User: An arginine on this thioesterase from an unclassified Aquisalimonas sits at the edge of a strand, just before a proline, facing a nanobody. How do substitutions in the nanobody change the fit there and nearby?

Target, possibly one domain of the protein: MTRLRTLTECTVLDEWVDYNGHMNDAAYAIPFSKAVEAFIRDLSMDAGYRDREQLTIYTLENHIRYVREAFAGERLQVDMQLVDRDTKRAHVFLRLVDGDGAVRATSEQMLMVIDTSAGRPGRFRGEPLERLEAMAEADRALPVPKEIGRPIGIRRG

Starting nanobody: QVQLQESGGGLVQAGGSLRLSCAASGSSLSNFDMDWDRQAPGKQRELVATITSVGITNYADSVKGRFTISRDNAKNTVYLQMNSLKPEDTAVYYCNALKWLNLVVVEDYWGQGTQVTVSS

This is the structural model for those sequences.
């Protein structure tokens, strides 16, 4: 029972569900996106930082897996594991979980620092880099999620 | 596959000059942005200089006017001319070859680093 860092909580909104009351596939991206915003704030890369340093974070890739249905009114959390990082990128694994810890969906993302003044990849630096490295150290002992790096496909055998 | 090898580091007196080279093998650097980063003991790695695939250069404030990045695509080599060296420039210098498209990193290669030591 691996406990990951909780980034956000949400309640499934009526506008997130279809006429069957099931959370729409596109709506799952909303709590994951808000969680990435919380992660960025935890790195101290808020709006003030972006204006001063001209560095921001973009999501380059997102692989969502839909594990169980979610219904309007349910209270869910998004937690995260920092899987890896380098000078420019953070590889994160997020889970949308219920109060019992059951996974409803996962999101594997590649995030990258962008130098907005030059319009090219930047570098983590300063306090954001210190916080990223601290998270990497804290998550070092966590098992690699089985979902990481799995291509979409029909498995046989 | 691109392999990068830095050279030209060494010990130099403050006020002196060094020229670092970053030679590539395996593929042409002509479509790569080339960066020099440095890391002093106990400090974070920092971007020092950039030359884009089309020749646009940019420098960290700490080295502007003293360092010059250049590239010779025919020799598959990037250079960092370092003048008016200060003890604060002491670091391992790393060459980075970066190819990216639409904000997606396609290829990202690093050299092993070369030590520059500036004595006071």
């Amino acid at each position: 029972m691996t406990r990951l860092r909780t980034l956000t909580e949400c309640t499934v909104l009526d506008e997130w569900v279809d006429y069957n009351g099931h959370m729409n596939d596109a709506a799952y991206a909303i709590p994951f996106s808000k969680a990435v915003e919380a992660f960025i704030r935890d790195l101290s890369m808020d709006a003030g930082y972006r204006d001063r340093e001209q560095l921001t974070i973009y999501t380059l890739e997102n692989h969502i897996r839909y594990v169980r249905e979610a219904f309007a009114g349910e209270r869910l959390q998004v937690d995260m594991q920092l899987v890896d990082r380098d000078t420019k990128r953070a590889h994160v694994f997020l889970r949308l979980v219920d109060g019992d810890g059951a996974v409803r969906a996962t999101s594997e993302q590649m995030l990258m620092v962008i130098d907005t003044s030059a319009g090219r990849p930047g570098r983590f630096r300063g306090e954001p880099l210190e916080r990223l490295e601290a998270m990497a150290e804290a998550d070092r002992a966590l098992p690699v999620p089985k979902e990481i790096g799995r291509p979409i496909g029909i498995r046989r055998g | 596959q691109v392999q990068l090898q830095e050279s030209g580091g060494g010990l130099v007196q403050a006020g002196g000059s060094l020229r670092l080279s970053c030679a590539a093998s395996g593929s042409s650097l002509s479509n790569f942005d080339m960066d020099w980063d440095r890391q002093a003991p106990g400090k974070q790695r920092e971007l020092v200089a950039t030359i884009t695939s089309v020749g646009i250069t940019n420098y960290a404030d700490s080295v502007k006017g003293r360092f010059t990045i250049s590239r010779d695509n025919a020799k598959n080599t990037v250079y960092l001319q370092m003048n008016s060296l200060k003890p604060e420039d002491t670091a391992v210098y790393y060459c980075n070859a970066l190819k990216w498209l639409n904000l997606v990193v396609v290829e990202d290669y690093w050299g092993q680093g070369t030590q520059v030591t500036v004595s006071s």

Expert: That arginine is the target's R120. Its site also includes the basic K88, R89 and R123 and the largely nonpolar Y58, L60, M112, I114 and P121. Numbering runs sequentially along each chain, not by an antibody scheme. Every structure and binding outcome here is computed, not measured. Each variant is built on and compared with the template, the best design so far.

User: T50W with K99Y: keep or toss, binding-wise?

Expert: Keep; predicted binding improves, and this becomes the template. In the binder's CDR2, T50 touches the target's R120, while the broader W50 reaches A118 too. An indole lying against arginine is a plausible source of the gain. Position 99 in CDR3 makes no lasting contact either way, but an indirect contribution remains possible.

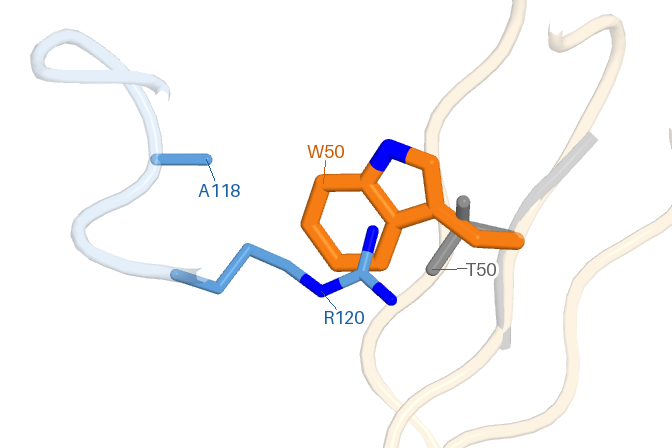
T50W beside target A118 and R120, with the old side chain gray, the new one orange and target residues blue. The close-ups each come from a single predicted structure, whose polar contacts are dashed; the discussion ignores those that don't recur across predictions.

User: What's the binding verdict on D35S with L103F?

Expert: Unfavorable: much weaker predicted binding. In the template, CDR1's D35 forms salt bridges with target R120 and R123, and CDR3's L103 rests against target Y58 and I114. The variant cannot be placed reliably, so its contacts are unknown. Lost charge or added bulk could be responsible.

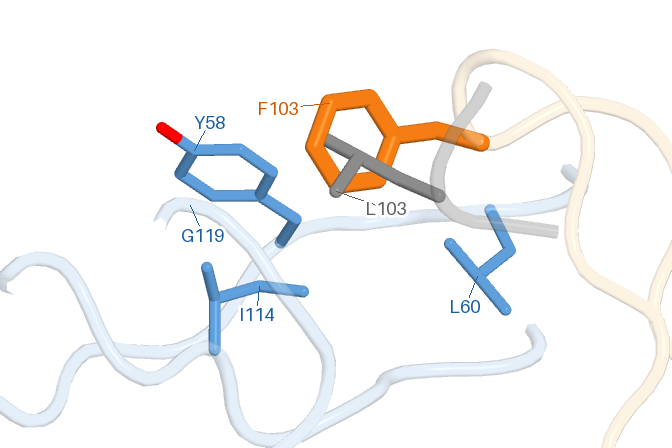
L103F with target Y58, L60, I114 and G119.

User: Weaker or stronger: the binder with D35N and V105M?

Expert: Weaker, by prediction. Asparagine keeps aspartate's shape without its charge, and the salt bridges give way to a hydrogen bond with target R120. In CDR3, M105 loses valine's contact with target M112, which the binder's V106 picks up. The neutralized charge is a likely cost, though not isolated.

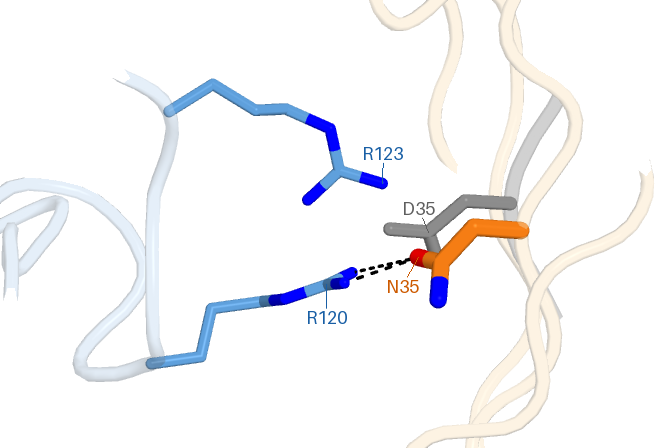
D35N with target R120 and R123.

User: Claim: the D33L, D108E variant and the template bind about equally. True or false?

Expert: False; the variant is predicted to bind worse. CDR1's D33 trades its salt bridge to target R120 for simple packing. In CDR3, E108 preserves the salt bridges to target K88 and R89, still near the like-charged D86. However, the binder's N96 and L98 lose K88, and W110 loses T87, suggesting that the longer acid may unsettle its neighbors.

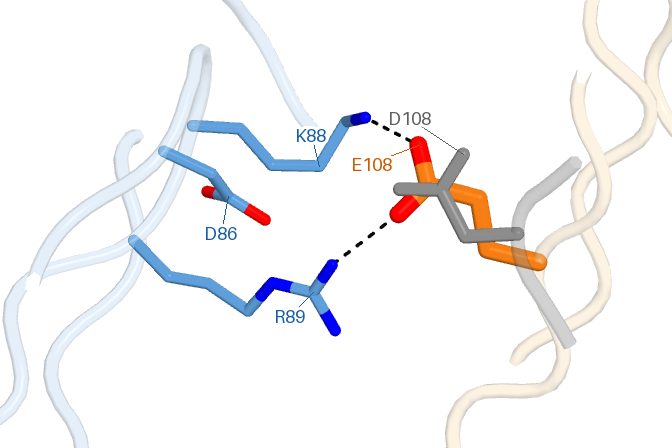
D108E with target D86, K88 and R89.

User: Is W50T with D108Y an upgrade over the template?

Expert: No, it's a large predicted downgrade, with no trustworthy bound arrangement. The binder gives up both the ring against target A118 and R120 and the acid paired with K88 and R89. The starting design has T50 and still docks, so I suspect the tyrosine more.

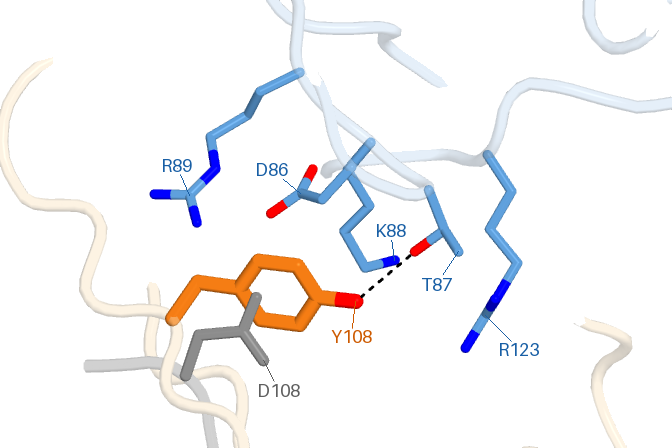
D108Y with target D86, T87, K88, R89 and R123.

User: What happens to binding if we go with D35S and W50F?

Expert: It is predicted to get much weaker. F50 still covers target A118 and R120, but S35 offers only a hydrogen bond to R123 in place of the salt bridges. The binder's N96 also lets go of K88. Since the aromatic contacts survive, the missing charge seems the likelier cause.

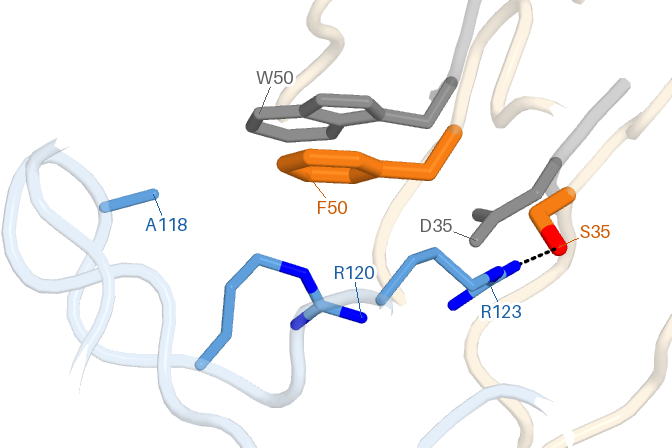
W50F and D35S with target A118, R120 and R123.

User: D35Y with L103I: keep or toss?

Expert: Toss; modelled binding worsens. Y35 lies against target R123 and hydrogen-bonds to the P121 backbone, but cannot balance the arginines' charge. I103 leaves target Y58 and I114 and only grazes L60. The binder's W100 gains I114, apparently without making up the difference.

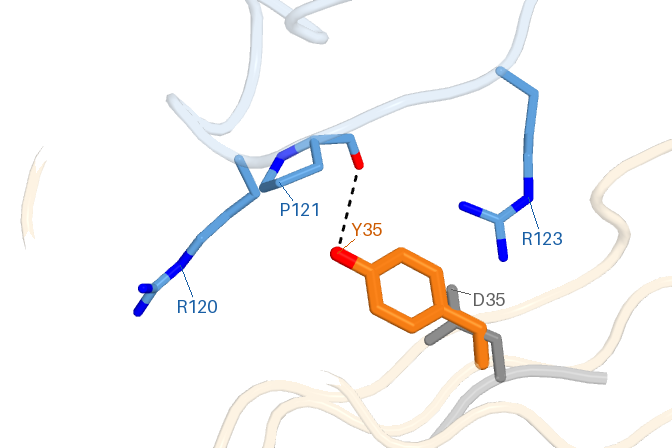
D35Y with target R120, P121 and R123.

User: What's the verdict on D35A with N96T?

Expert: Unfavorable: far weaker computed binding, and no dependable placement. Alanine removes the acid serving target R120 and R123, while threonine shortens the CDR3 side chain that hydrogen-bonds to K88. Both losses could leave basic groups short of partners.

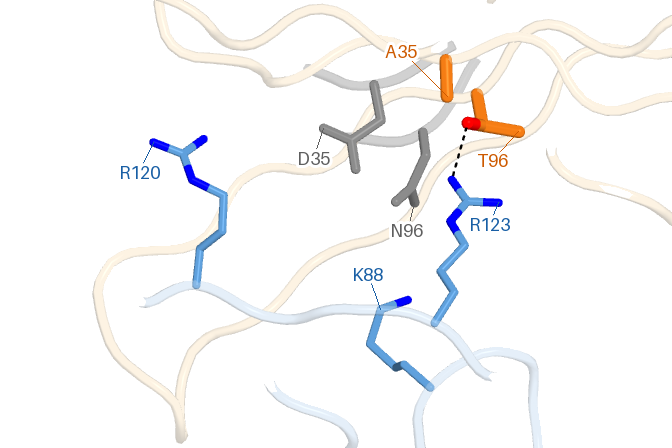
N96T and D35A with target K88, R120 and R123.

User: Weaker or stronger with W50T and Y99L?

Expert: Neither; predicted binding is about the same, and the template stays. T50 keeps target R120 but loses A118, position 99 still makes no lasting contact, and the binder's L98 slips off K88. This cautions against crediting tryptophan alone for the earlier gain. The contacts don't explain why losing it costs so little here.

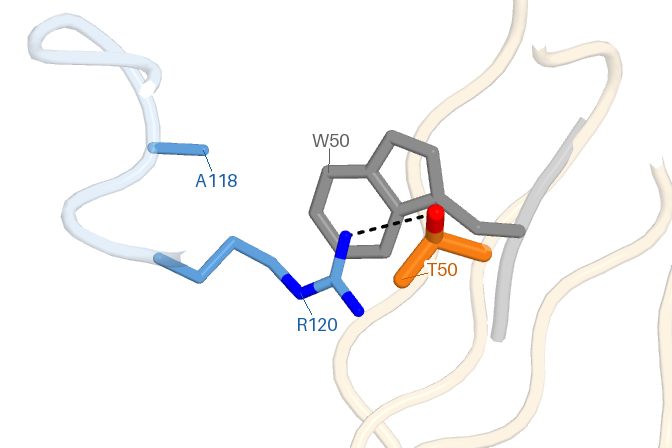
W50T with target A118 and R120.

User: Claim: the V105Y, D108E variant matches the template. True or false?

Expert: False; it is predicted to bind far worse. Y105 loses valine's contact with target M112. E108 keeps the K88 salt bridge and hydrogen-bonds to T87, but drops R89. The binder's L98 and L103 gain contacts while L47, N96 and W110 lose theirs, suggesting a shifted fit that either substitution could cause.

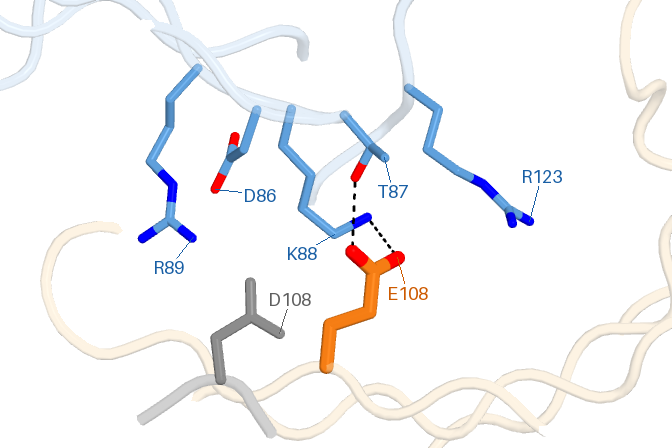
D108E with target D86, T87, K88, R89 and R123.

User: Is V104A with V106F an upgrade?

Expert: Yes, a predicted upgrade, and the new template. In CDR3, V106 has no lasting contact, whereas F106 nestles against target R89, M112 and P121. A104 gives up only valine's faint touch on L60 and M112. The binder's V105 loses M112, while W100 gains I114. The ring probably helps by covering nonpolar surface, though the alanine may contribute.

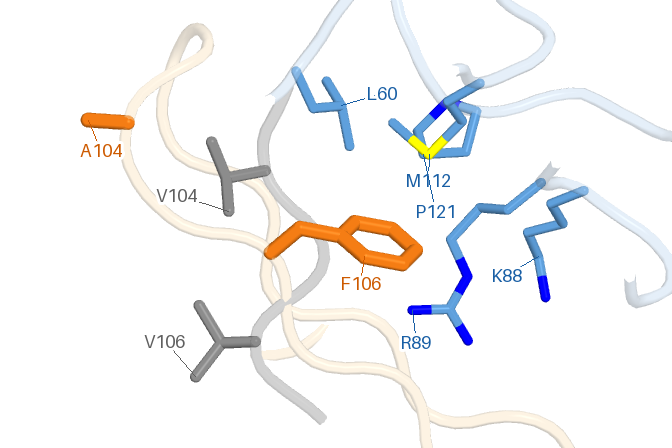
V106F and V104A with target L60, K88, R89, M112 and P121.

User: What happens if we go with V54G and L98D?

Expert: Nothing really; predicted binding is roughly unchanged, so neither is carried forward. CDR2's position 54 stays clear of the target. CDR3's L98 lies against target K88 and P121, whereas D98 forms salt bridges with K88 and R120. The new pairing may merely offset lost packing and the cost of stripping water from a charge.

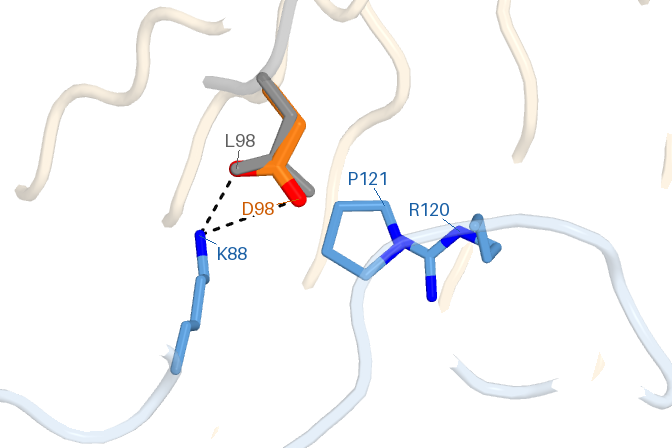
L98D with target K88, R120 and P121.

User: D35E with F106N: keep or toss?

Expert: Toss; predicted binding worsens sharply, and the binder's position becomes uncertain. Glutamate keeps the charge facing target R120 and R123 but extends its reach, while asparagine removes the ring against R89, M112 and P121. Whether glutamate alone would be tolerated remains open.

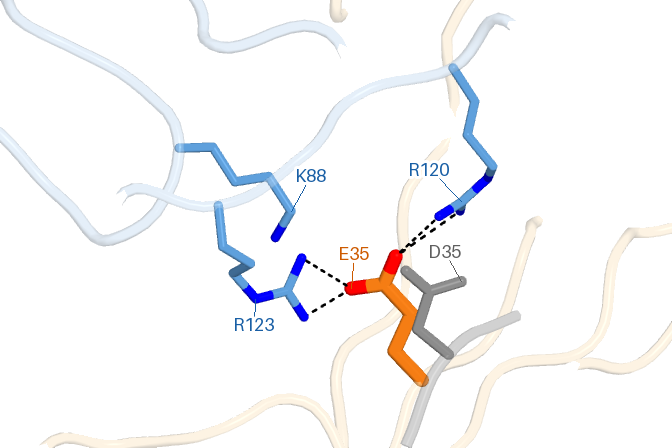
D35E with target K88, R120 and R123.

User: What's the verdict on W50T with L101G?

Expert: Unfavorable: weaker predicted binding. T50 touches and hydrogen-bonds to target R120 but misses A118, and the binder's L98 loses K88. Position 101 has no lasting contact either way, although glycine could loosen CDR3. Since W50T is tolerated alongside Y99L, it cannot simply take the blame.

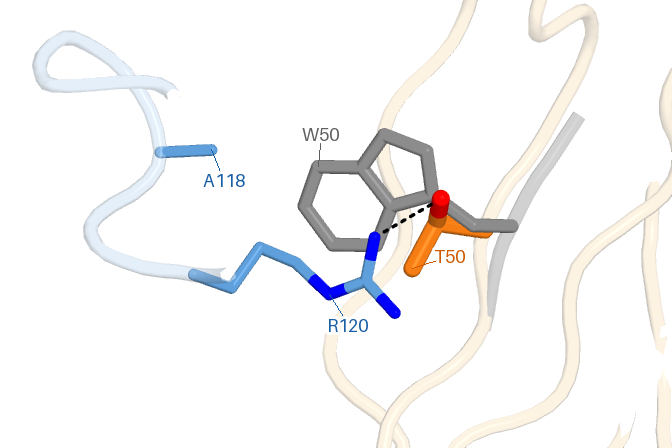
W50T with target A118 and R120.

User: Weaker or stronger with W50T and E107R?

Expert: Weaker, as modelled. T50 only brushes target R120, where tryptophan covers both it and A118. CDR3's position 107 makes no lasting contact before or after, but turning an acid into a base may be unhelpful near such a positive site.

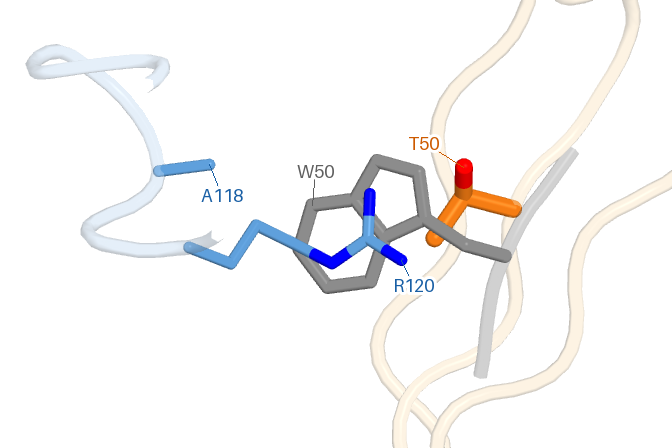
W50T with target A118 and R120.

User: Claim: the N96V, F106Y variant binds about as well as the template. True or false?

Expert: False; it is predicted to bind much worse. In this template, N96 hydrogen-bonds to target K88 and R123, while V96 merely skims R123. Y106 keeps phenylalanine's contacts and adds a hydrogen bond to K88, which the binder's L98 no longer touches. Losing the amide looks more costly, though the hydroxyl could also disturb K88.

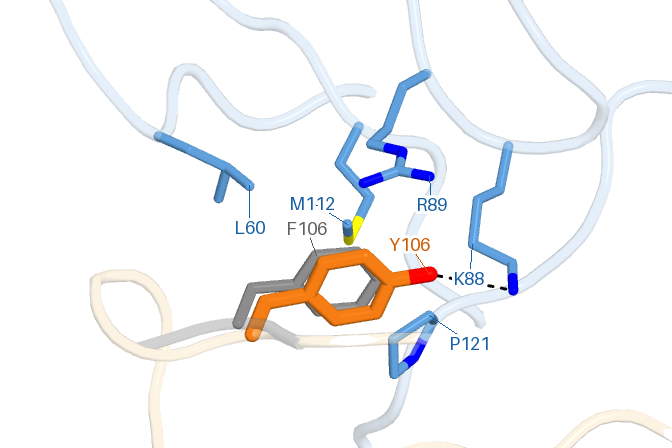
F106Y with target L60, K88, R89, M112 and P121.

User: Is D33I with D108W an upgrade?

Expert: No, it's a steep predicted downgrade. I33 hardly reaches target R120, and W108 leans on K88 and P121 instead of pairing with K88 and R89. Nonpolar bulk appears to be a poor replacement for these acids, though their separate costs are unknown.

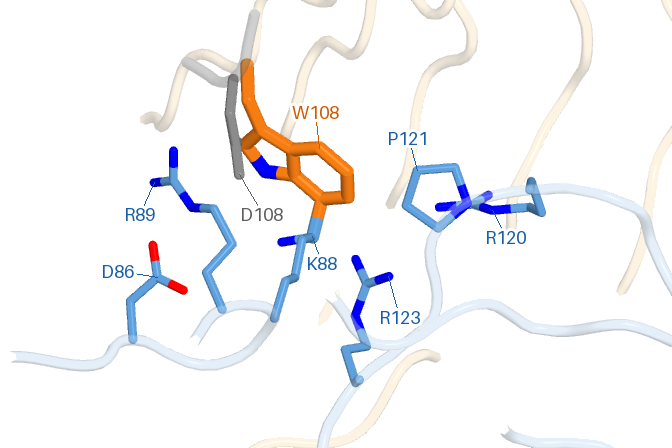
D108W with target D86, K88, R89, R120, P121 and R123.

User: What happens if we go with N96H and D108A?

Expert: Predicted binding gets far weaker, and no convincing complex emerges. Alanine cannot form the salt bridges to target K88 and R89, and histidine may fit poorly where asparagine links K88 and R123. Both substitutions alter partners of the same lysine.

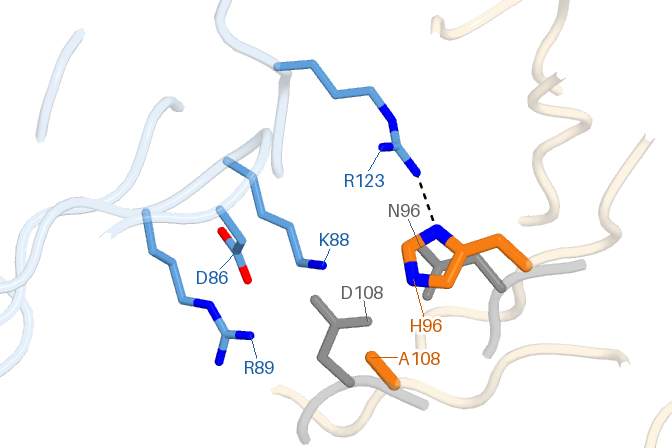
D108A and N96H with target D86, K88, R89 and R123.

User: Which design is best overall?

Expert: The template carrying T50W, K99Y, V104A and V106F. Its predicted binding is far better than the starting design's, with moderate confidence in the modelled interface.

Final nanobody: QVQLQESGGGLVQAGGSLRLSCAASGSSLSNFDMDWDRQAPGKQRELVAWITSVGITNYADSVKGRFTISRDNAKNTVYLQMNSLKPEDTAVYYCNALYWLNLAVFEDYWGQGTQVTVSS

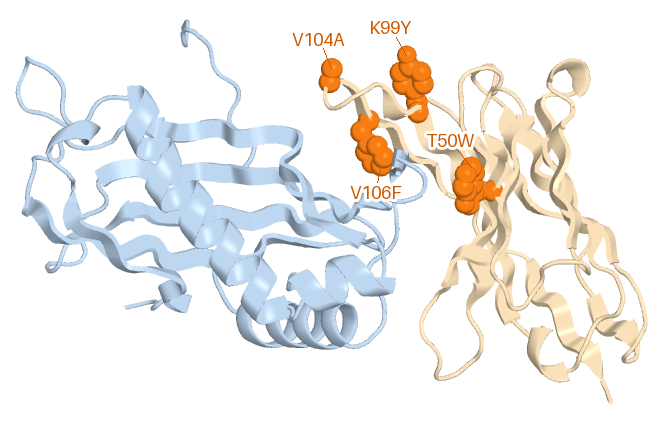
The whole final complex, with the target pale blue, the binder pale orange and side chains that differ from the start as orange spheres.

User: So what does this target want from a binder?

Expert: The predictions favor short acids facing its basic residues: binder D33 and D35 for target R120, D35 and the untested framework D37 for R123, and D108 for K88 and R89. They also favor the small amide of N96 between K88 and R123.

Around that polar center, they favor nonpolar cover: binder F106 against target R89, M112 and P121, the unchanged W100 against L60, M112, I114 and P121, and L103 against Y58. W50 over A118 and R120 is reasonable, with more mixed support, and position 98 appears to accept leucine or aspartate.

Avoid neutralizing D33, D35 or D108, lengthening the last two, or replacing N96. Every such variant has weaker predicted binding, although each carries a second substitution, so the pattern is firmer than any single attribution.